# Design review: an antibody Fv against a bacterial acyl-CoA dehydrogenase

The target is a bacterial protein annotated as an acyl-CoA dehydrogenase, and the sequence used here may be just one domain of it. The site combines a helical face, an adjoining loop and neighbouring strands, mixing hydrophobic and charged side chains.

Target sequence: MGAMPQDPFIREKFTRERTAAKKLAAEYFERFPKDRYPTEVESWRHLQSQNIEITMKRLRVPIDAGG

Starting Fv: VH: QVQLQQSGPRLVRPSQTLSLTCAISGDSISNDGYSWNWIRQSPSRGLEWLGYTEYYSSWQNDYAVSVKSRITVNPDTSRNQFTLQLNSVTPEDTALYYCARIDFFDILDYWGQGTLVTVSS VL: QSALTQPASVSGSPGQSITISCTGTSSYVEYLYELSWYQQHPDKAPKVLLYYVRVRPSGVSSRFSGSKSGNTASLTISGLQAEDQADYHCSSADDKERYVFGGGTKLTVL

In silico complex, binder last:
């Protein structure tokens, strides 16, 4: 594969216990609303420590939701 | 595509055990961070969550207080399904029963087709 | 007597906007950030419309929006269509992380 275009999305990983991971996701959606950043939880997995690794995905530059 | 297929009897006599099965395709019952739930719906009480099973380090369960003394939800990993057993039923247990998956966000994202269970003599 | 209270019915005309409320008890205020909305047509299982108060899953129309103020969450349906006629349910976790539904709201499109 040749050089890839710059990905317009940012991915941030966090490790938290289960309840804190859910709360982090909710706060992330408030900070980066889906309408402006098509924010999503891209992935998550259960770790041996009983923590959750969560990957949040959003745009680098928000879209203009109509002014 | 995740699909949940329900089976079980539609008529149960008072004092007997209501048993329903939910077969899962397109996902594993052991999938981390998902729980496997039973919900029922009646005209008088609307939607009512009954209980769940999930694998989180080990198999875990919790149940609604209103049915906790009579309910068991069991996983069957070899058949990729889970069951509801509700003991000592009365006509008040007549309802449309659903199985459903709850995801990480506490969303009921996939539902079974529903089974109308009538409890009567 | 659900911890989440919804009006039994609401109605609206095609093209209008309507709002369905879901009010939690005071003990639920801290947990309303997890509130979800479900649409249910007759003889069908419910389908998720919103989670975390206002987040739309992929494939859900932007005509559905959500908000929260104090202990009340609201579902707003804009540009009302005949196919929106259905039952609407709110849900959230309780303080012991058990799931609770509101009593449901029947939306009639006149």
């Amino acid at each position: 594969m040749g050089a890839m275009p710059q990905d317009p999305f940012i991915r941030e990983k966090f490790t938290r216990e289960r309840t804190a991971a859910k709360k982090l996701a909710a706060e992330y959606f408030e900070r980066f609303p889906k309408d402006r950043y098509p924010t999503e939880v891209e992935s998550w997995r259960h770790l041996q420590s009983q923590n959750i690794e969560i990957t949040m995905k959003r745009l680098r530059v928000p879209i203009d939701a109509g002014g | 595509q995740v699909q949940l297929q329900q089976s079980g009897p539609r008529l149960v006599r008072p004092s007997q055990t209501l048993s329903l099965t939910c077969a899962i395709s397109g996902d594993s019952i052991s999938n981390d961070g998902y729980s496997w739930n039973w919900i029922r719906q009646s005209p008088s009480r609307g939607l009512e969550w009954l209980g769940y099973t999930e694998y989180y380090s080990s198999w875990q369960n919790d149940y609604a207080v209103s049915v906790k003394s009579r309910i068991t939800v069991n996983p069957d990993t070899s058949r990729n399904q889970f069951t509801l057993q509700l003991n000592s039923v009365t006509p008040e247990d007549t309802a449309l029963y659903y199985c459903a998956r709850i995801d990480f966000f506490d969303i009921l994202d996939y539902w079974g087709q529903g089974t109308l269970v009538t409890v009567s003599s | 007597q659900s911890a989440l209270t919804q009006p039994a019915s609401v109605s609206g005309s095609p093209g209008q906007s309507i709002t369905i409320s879901c009010t939690g008890t005071s003990s639920y205020v801290e947990y309303l950030y997890e509130l979800s909305w479900y649409q249910q047509h007759p003889d069908k299982a419910p389908k998720v419309l919103l989670y975390y108060v206002r987040v739309r899953p992929s494939g859900v129309s932007s005509r559905f929006s959500g908000s929260k103020s104090g202990n009340t969450a609201s579902l707003t349906i804009s540009g009302l269509q005949a196919e929106d006629q259905a039952d609407y349910h709110c849900s959230s976790a309780d303080d012991k992380e058990r799931y609770v539904f509101g009593g449901g709201t029947k939306l009639t499109v006149l």

All structures and outcomes here are computed predictions, plausible but never checked by experiment. Binder residues are marked HC (heavy chain) or LC (light chain) and numbered sequentially along each chain; unmarked residues belong to the target. Each mutant is built on and compared with the reference, the best design so far, and its mutations are carried forward only if it ranks higher.

## HC p.Gly33Ala + LC p.Arg54Tyr

HC Gly33, in CDR-H1, grazes the target's Arg18 and Trp44, while LC Arg54, in CDR-L2, forms a salt bridge with Glu30. Together, these mutations push predicted binding neither up nor down.

The alanine packs against Trp44 as HC Tyr34 loses that contact, and the new tyrosine meets Glu30 without a charge pair. Gains and losses may cancel.

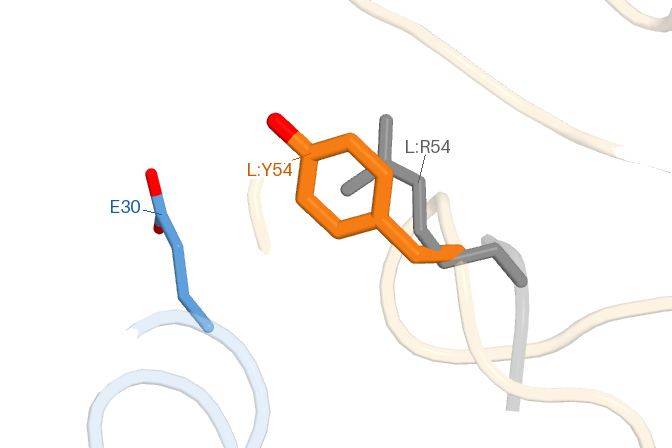
LC p.Arg54Tyr beside Glu30, with the old side chain in gray, the new one in orange and the target in blue. Dashes in these pictures mark polar contacts in a single prediction; the text counts only contacts that most of the models share.

## HC p.Tyr56Glu + HC p.Asp106Tyr

HC Tyr56, in CDR-H2, lies against Arg18 and His46 and hydrogen-bonds to the Gln50 backbone. HC Asp106, in CDR-H3, pairs with Lys22. The double mutation compromises predicted affinity.

The mutant cannot be placed reliably on the target. Lost ring packing or crowding near Lys22 could be responsible, but the effects cannot be separated.

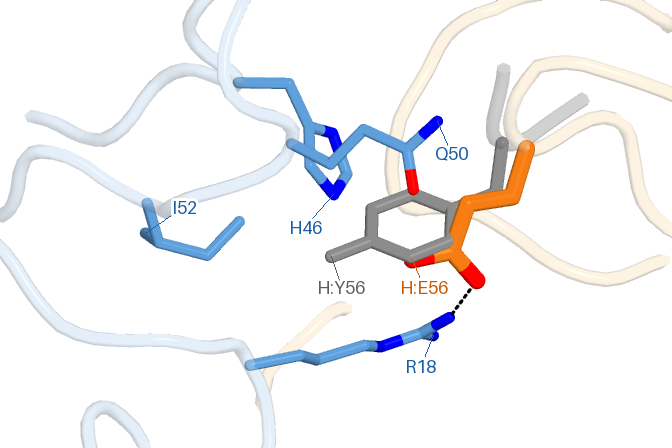
HC p.Tyr56Glu with target Arg18, His46, Gln50 and Ile52.

## LC p.Val55Tyr

LC Val55, in CDR-L2, rests against Phe29 and Lys34, where the helix gives way to the loop. The takeaway for tyrosine here is that modelled binding deteriorates.

Its new contacts are uncertain. A large ring plausibly fits poorly in a space that suits compact valine.

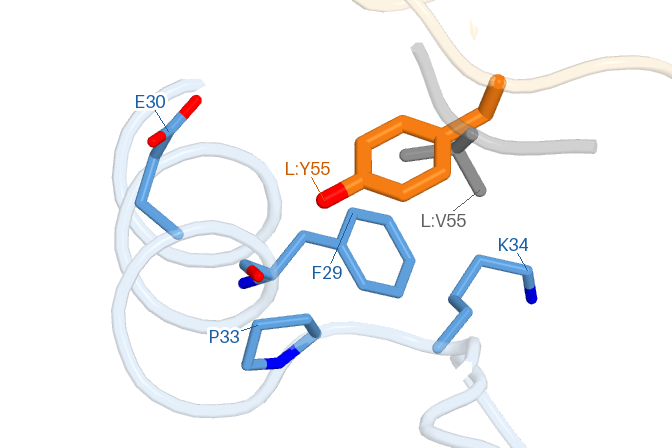
LC p.Val55Tyr near target Phe29, Glu30, Pro33 and Lys34.

## LC p.Tyr52Lys + LC p.Arg54Ala

LC Tyr52, in CDR-L2, covers Ala25, Ala26 and Phe29 and hydrogen-bonds to the Lys22 backbone, while LC Arg54 pairs with Glu30. If both mutations are applied, binding is expected to fall sharply.

No dependable structure emerges. The pair probably does two kinds of damage, putting a charge on a hydrophobic patch and removing a salt bridge.

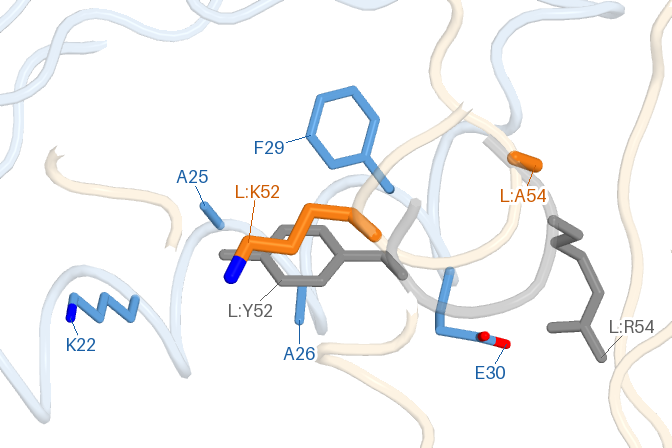
LC p.Tyr52Lys + LC p.Arg54Ala with target Lys22, Ala25, Ala26, Phe29 and Glu30.

## HC p.Gly33Tyr + LC p.Tyr51Ala

HC Gly33 only brushes Arg18 and Trp44, and the framework residue LC Tyr51 just reaches Phe29. Benchmarked against the reference, this mutant ranks lower for predicted binding.

Its placement is unresolved. Added bulk in CDR-H1 and lost support beside CDR-L2 are both possible causes.

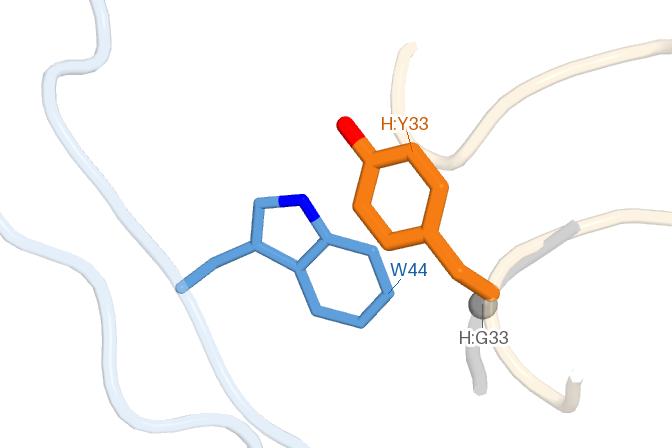
HC p.Gly33Tyr beside target Trp44.

## LC p.Tyr52Asn

This mutation alone replaces the ring that covers Ala25, Ala26 and Phe29 and bonds to the Lys22 backbone. Basically, it pushes predicted binding downward.

The resulting contacts cannot be assigned, but asparagine is probably too short and polar to cover this hydrophobic face of the helix.

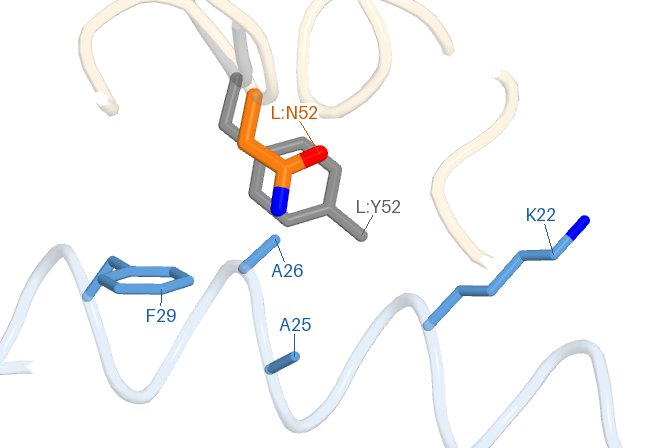
LC p.Tyr52Asn with target Lys22, Ala25, Ala26 and Phe29.

## HC p.Phe104Gln

HC Phe104, in CDR-H3, sits between helix and strands, touching Ala21, Lys22, Trp44, Ile52 and Ile54. The mutation largely spares predicted affinity, and the reference stays unchanged.

Glutamine keeps only Trp44. Elsewhere, HC Ser57 gains a hydrogen bond to His46 and LC Arg54 adds packing against Glu30, while HC Tyr34 leaves Trp44 and LC Tyr52 loses its bond to Lys22. These contacts do not readily explain the tolerance.

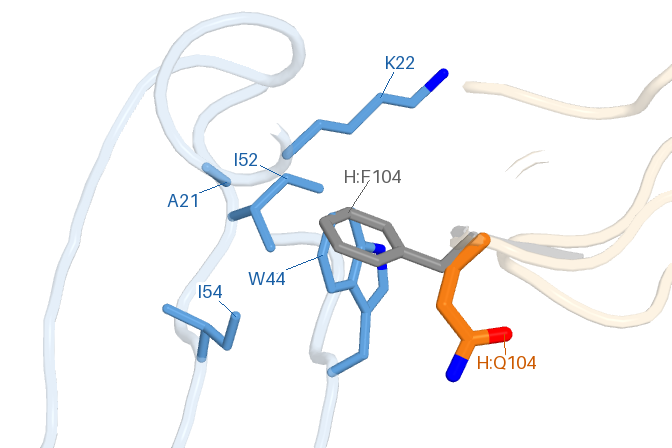
HC p.Phe104Gln among target Ala21, Lys22, Trp44, Ile52 and Ile54.

## LC p.Tyr33His

LC Tyr33, in CDR-L1, leans on Lys23 and Ala26 of the helix. The computed takeaway for histidine is that binding deteriorates.

There is no trustworthy geometry to inspect, though a smaller, more polar ring may cover the alanine and the lysine's carbon chain less well.

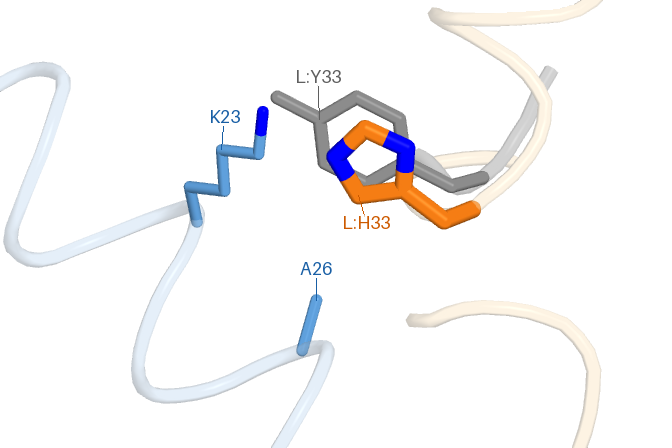
LC p.Tyr33His beside target Lys23 and Ala26.

## HC p.Asp106Ser

HC Asp106 holds Lys22 in a salt bridge. If serine replaces it, binding is predicted to go up, and this mutant becomes the reference.

Serine hydrogen-bonds to Lys22, which now forms a salt bridge with LC Glu34, and HC Tyr56 adds packing against Gln50. The lysine thus keeps a charged partner, and the binder may benefit from having fewer acids crowded around it.

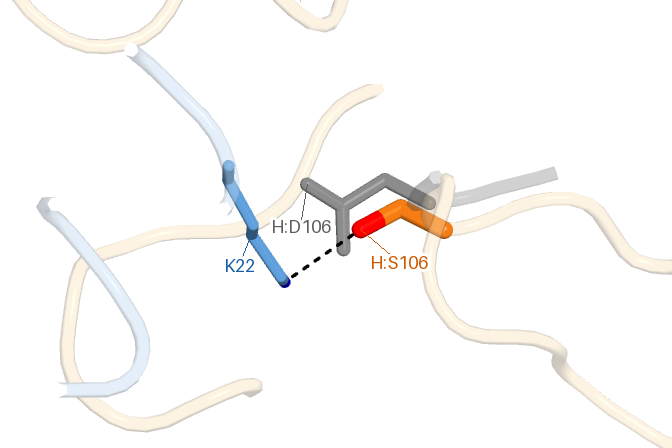
HC p.Asp106Ser beside target Lys22.

## LC p.Tyr33Arg

In the new reference, LC Tyr33 lies along Lys22 and Lys23. Benchmarked against it, the arginine mutant ranks far lower for predicted binding.

Arginine contacts Ala26 and forms salt bridges with Glu27 and Glu30. However, Lys22 loses its bonds to HC Ser106 and LC Glu34, and HC Phe105 leaves Phe29. The new charge pairs apparently cannot repay that disruption.

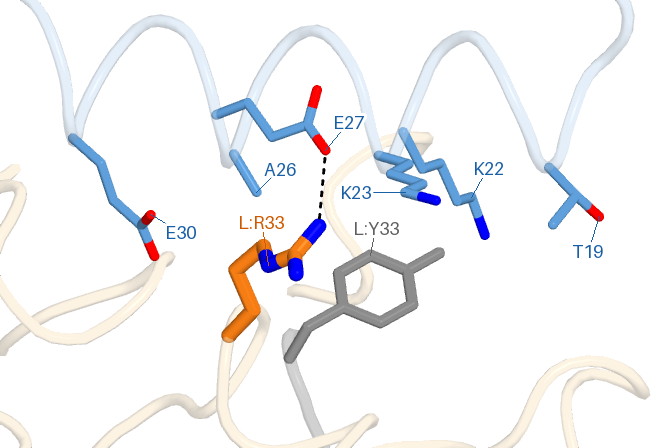
LC p.Tyr33Arg with target Lys22, Lys23, Ala26, Glu27 and Glu30.

## HC p.Ser106Gln + LC p.Arg56Tyr

HC Ser106 hydrogen-bonds to Lys22, and LC Arg56, in CDR-L2, pairs with Asp35 in the target loop. Changing both pushes modelled binding downward.

Glutamine hardly meets Lys22, and tyrosine only skims Lys34 and Asp35. Either lost polar interaction could account for the decline.

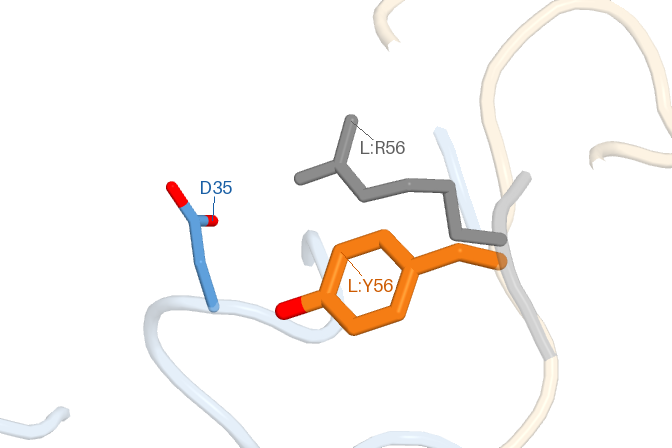
LC p.Arg56Tyr beside target Asp35.

## LC p.Tyr51Met

LC Tyr51 makes only glancing contact with Phe29 and Lys34. The methionine mutation compromises computed affinity.

Methionine has no stable target contact, and CDR-H3 repacks: HC Phe104 trades Ile54 for Ile52, and HC Phe105 trades Phe29 for Ala25 and Trp44. The framework tyrosine may therefore act indirectly, by positioning that loop.

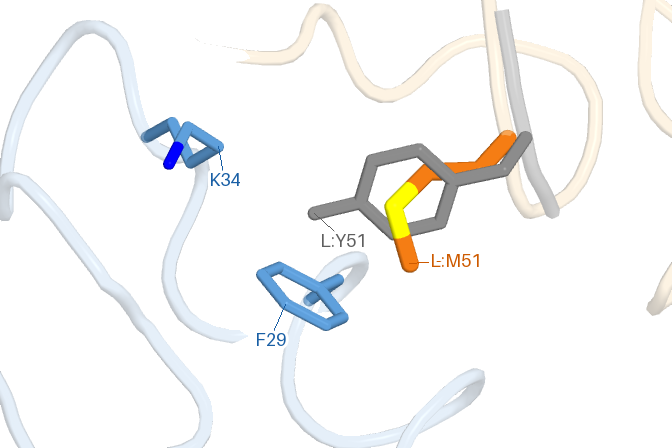
LC p.Tyr51Met near target Phe29 and Lys34.

## LC p.Tyr33Phe

This mutation removes the hydroxyl from the ring lying along Lys22 and Lys23. The takeaway is that predicted binding holds steady, so tyrosine stays.

Phenylalanine keeps both lysines and adds Ala26, while HC Phe104 gains Ala25 and Ile52. Taken with the histidine and arginine results, this suggests that the six-membered ring matters and the hydroxyl is dispensable.

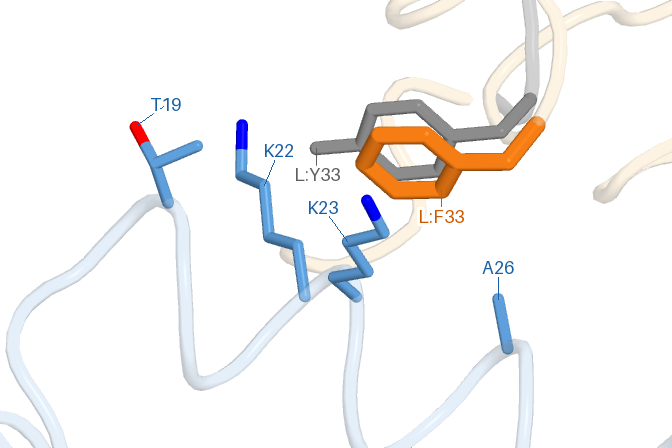
LC p.Tyr33Phe with target Thr19, Lys22, Lys23 and Ala26.

## LC p.Tyr52Arg + LC p.Arg54Asn

LC Tyr52 still covers Ala25, Ala26 and Phe29 and bonds to the Lys22 backbone, and LC Arg54 still pairs with Glu30. With both replaced, binding is expected to drop steeply.

The bound arrangement is too uncertain to interpret. As with the lysine and alanine pair, charge on the hydrophobic patch plus a lost salt bridge is a likely explanation.

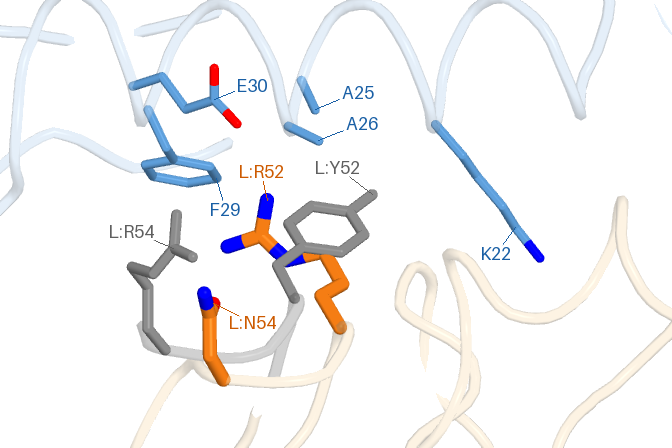
LC p.Tyr52Arg + LC p.Arg54Asn with target Lys22, Ala25, Ala26, Phe29 and Glu30.

## LC p.Arg54Tyr

The arginine that pairs with Glu30 now changes on its own. Against the reference, the mutant ranks lower for predicted binding.

Tyrosine packs against Glu30 and LC Lys68 takes over the salt bridge, but HC Phe105 loses Phe29 and HC Ser106 loses its bond to Lys22. Those losses may explain the cost. The earlier neutral result included HC p.Gly33Ala and still had HC Asp106, either of which could have masked it.

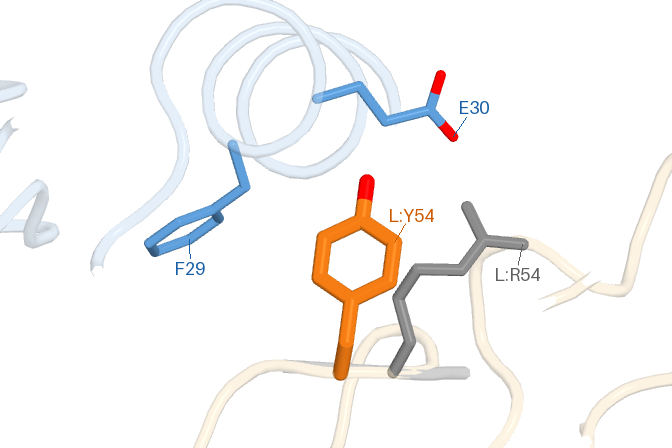
LC p.Arg54Tyr beside target Phe29 and Glu30.

## HC p.Phe104Leu + LC p.Tyr52Ile

HC Phe104 touches Ala21, Lys22, Trp44 and Ile54, while LC Tyr52 holds its helical patch and the Lys22 backbone. Making both aliphatic pushes predicted binding downward.

Leucine contacts Trp44 and Ile52, and isoleucine keeps the patch but loses the hydrogen bond. HC Phe105 shifts from Phe29 to Ala25, and LC Arg98 approaches the like-charged Arg18. Earlier single mutants make the LC change the likelier cause, although this pair cannot establish that.

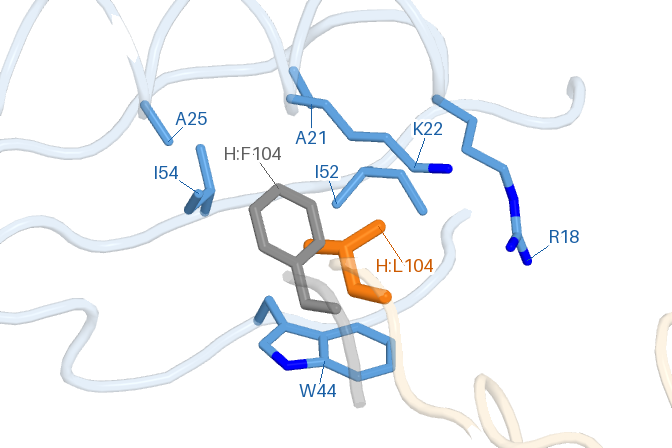
HC p.Phe104Leu among target residues including Ala21, Lys22, Trp44, Ile52 and Ile54.

## HC p.Tyr56Asn + LC p.Glu34Leu

HC Tyr56 rests on His46 and Gln50 and bonds to the Gln50 backbone. LC Glu34, in CDR-L1, pairs with Lys22. The double mutation boosts predicted affinity, and this mutant becomes the reference.

Asparagine both packs against and hydrogen-bonds to His46, while leucine lies against Lys22. A compact polar partner may suit the histidine, and a hydrophobic one the lysine's carbon chain, but neither mutation is tested alone.

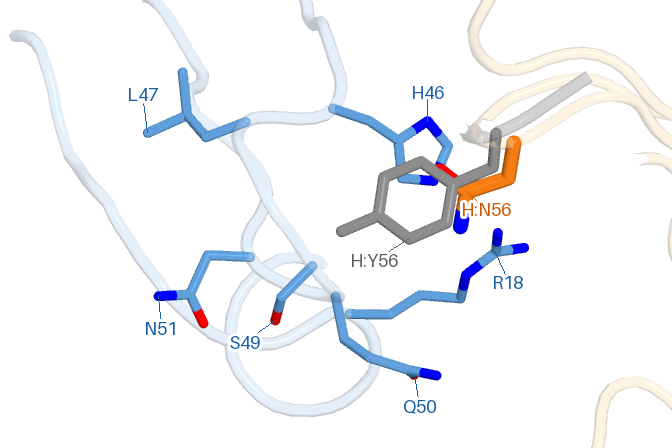
HC p.Tyr56Asn near target residues including Arg18, His46 and Gln50.

## HC p.Asp103Arg

HC Asp103, in CDR-H3, has no persistent contact with the target. The takeaway for reversing its charge is that modelled binding deteriorates.

Arginine makes no lasting contact either, but Trp44 loses both its hydrogen bond with the HC Gly33 backbone and its packing with HC Tyr34. The aspartate may help organize the heavy-chain loops.

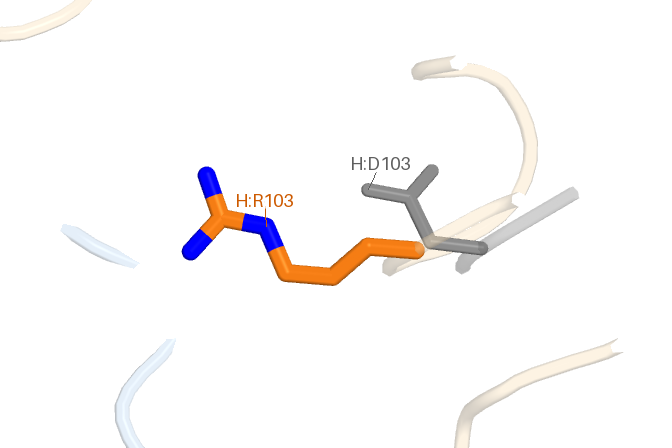
HC p.Asp103Arg, with no target residue close enough to be drawn.

## HC p.Tyr56Asn + HC p.Asp106Ser + LC p.Glu34Leu

The best design overall carries these three mutations. It ranks far above the starting Fv for predicted binding, and its interface is modelled with moderate confidence.

Final Fv: VH: QVQLQQSGPRLVRPSQTLSLTCAISGDSISNDGYSWNWIRQSPSRGLEWLGYTEYNSSWQNDYAVSVKSRITVNPDTSRNQFTLQLNSVTPEDTALYYCARIDFFSILDYWGQGTLVTVSS VL: QSALTQPASVSGSPGQSITISCTGTSSYVEYLYLLSWYQQHPDKAPKVLLYYVRVRPSGVSSRFSGSKSGNTASLTISGLQAEDQADYHCSSADDKERYVFGGGTKLTVL

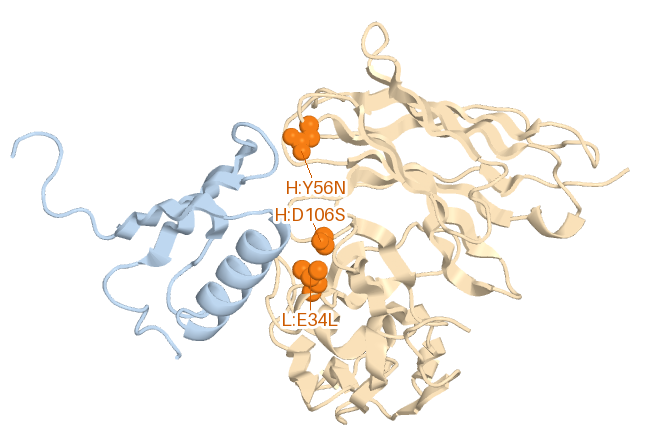
The final complex, with the target in pale blue, the binder in pale orange and the side chains that differ from the start as orange spheres.

## What this target wants from a binder

Along the helix, the predictions favor aromatic cover: tyrosine at LC 52 over Ala25, Ala26 and Phe29, and tyrosine or phenylalanine at LC 33. Toward the loop, they favor compact LC Val55 flanked by arginines, LC Arg54 for Glu30 and LC Arg56 for Asp35, though the latter is changed only in a pair.

Around Lys22, the favored arrangement is mixed: small, hydrogen-bonding HC Ser106, hydrophobic LC Leu34, and a salt bridge from LC Glu97 in CDR-L3. On the strands, HC Asp32 and HC Asn56 hydrogen-bond to His46, while HC Gly33 and HC Tyr34 hold Trp44. HC Asn56 and LC Leu34 are supported only together. HC Phe104 and HC Phe105 span helix and strands, although HC 104 tolerates glutamine in the starting design, and HC Glu54 pairs with Arg18.

The predictions argue against positive charge at LC 33 and probably LC 52, a short polar residue at LC 52, and a bulky ring at LC 55. They also favor keeping LC Tyr51 and HC Asp103, which have little or no contact with the target but appear to support the loops that engage it.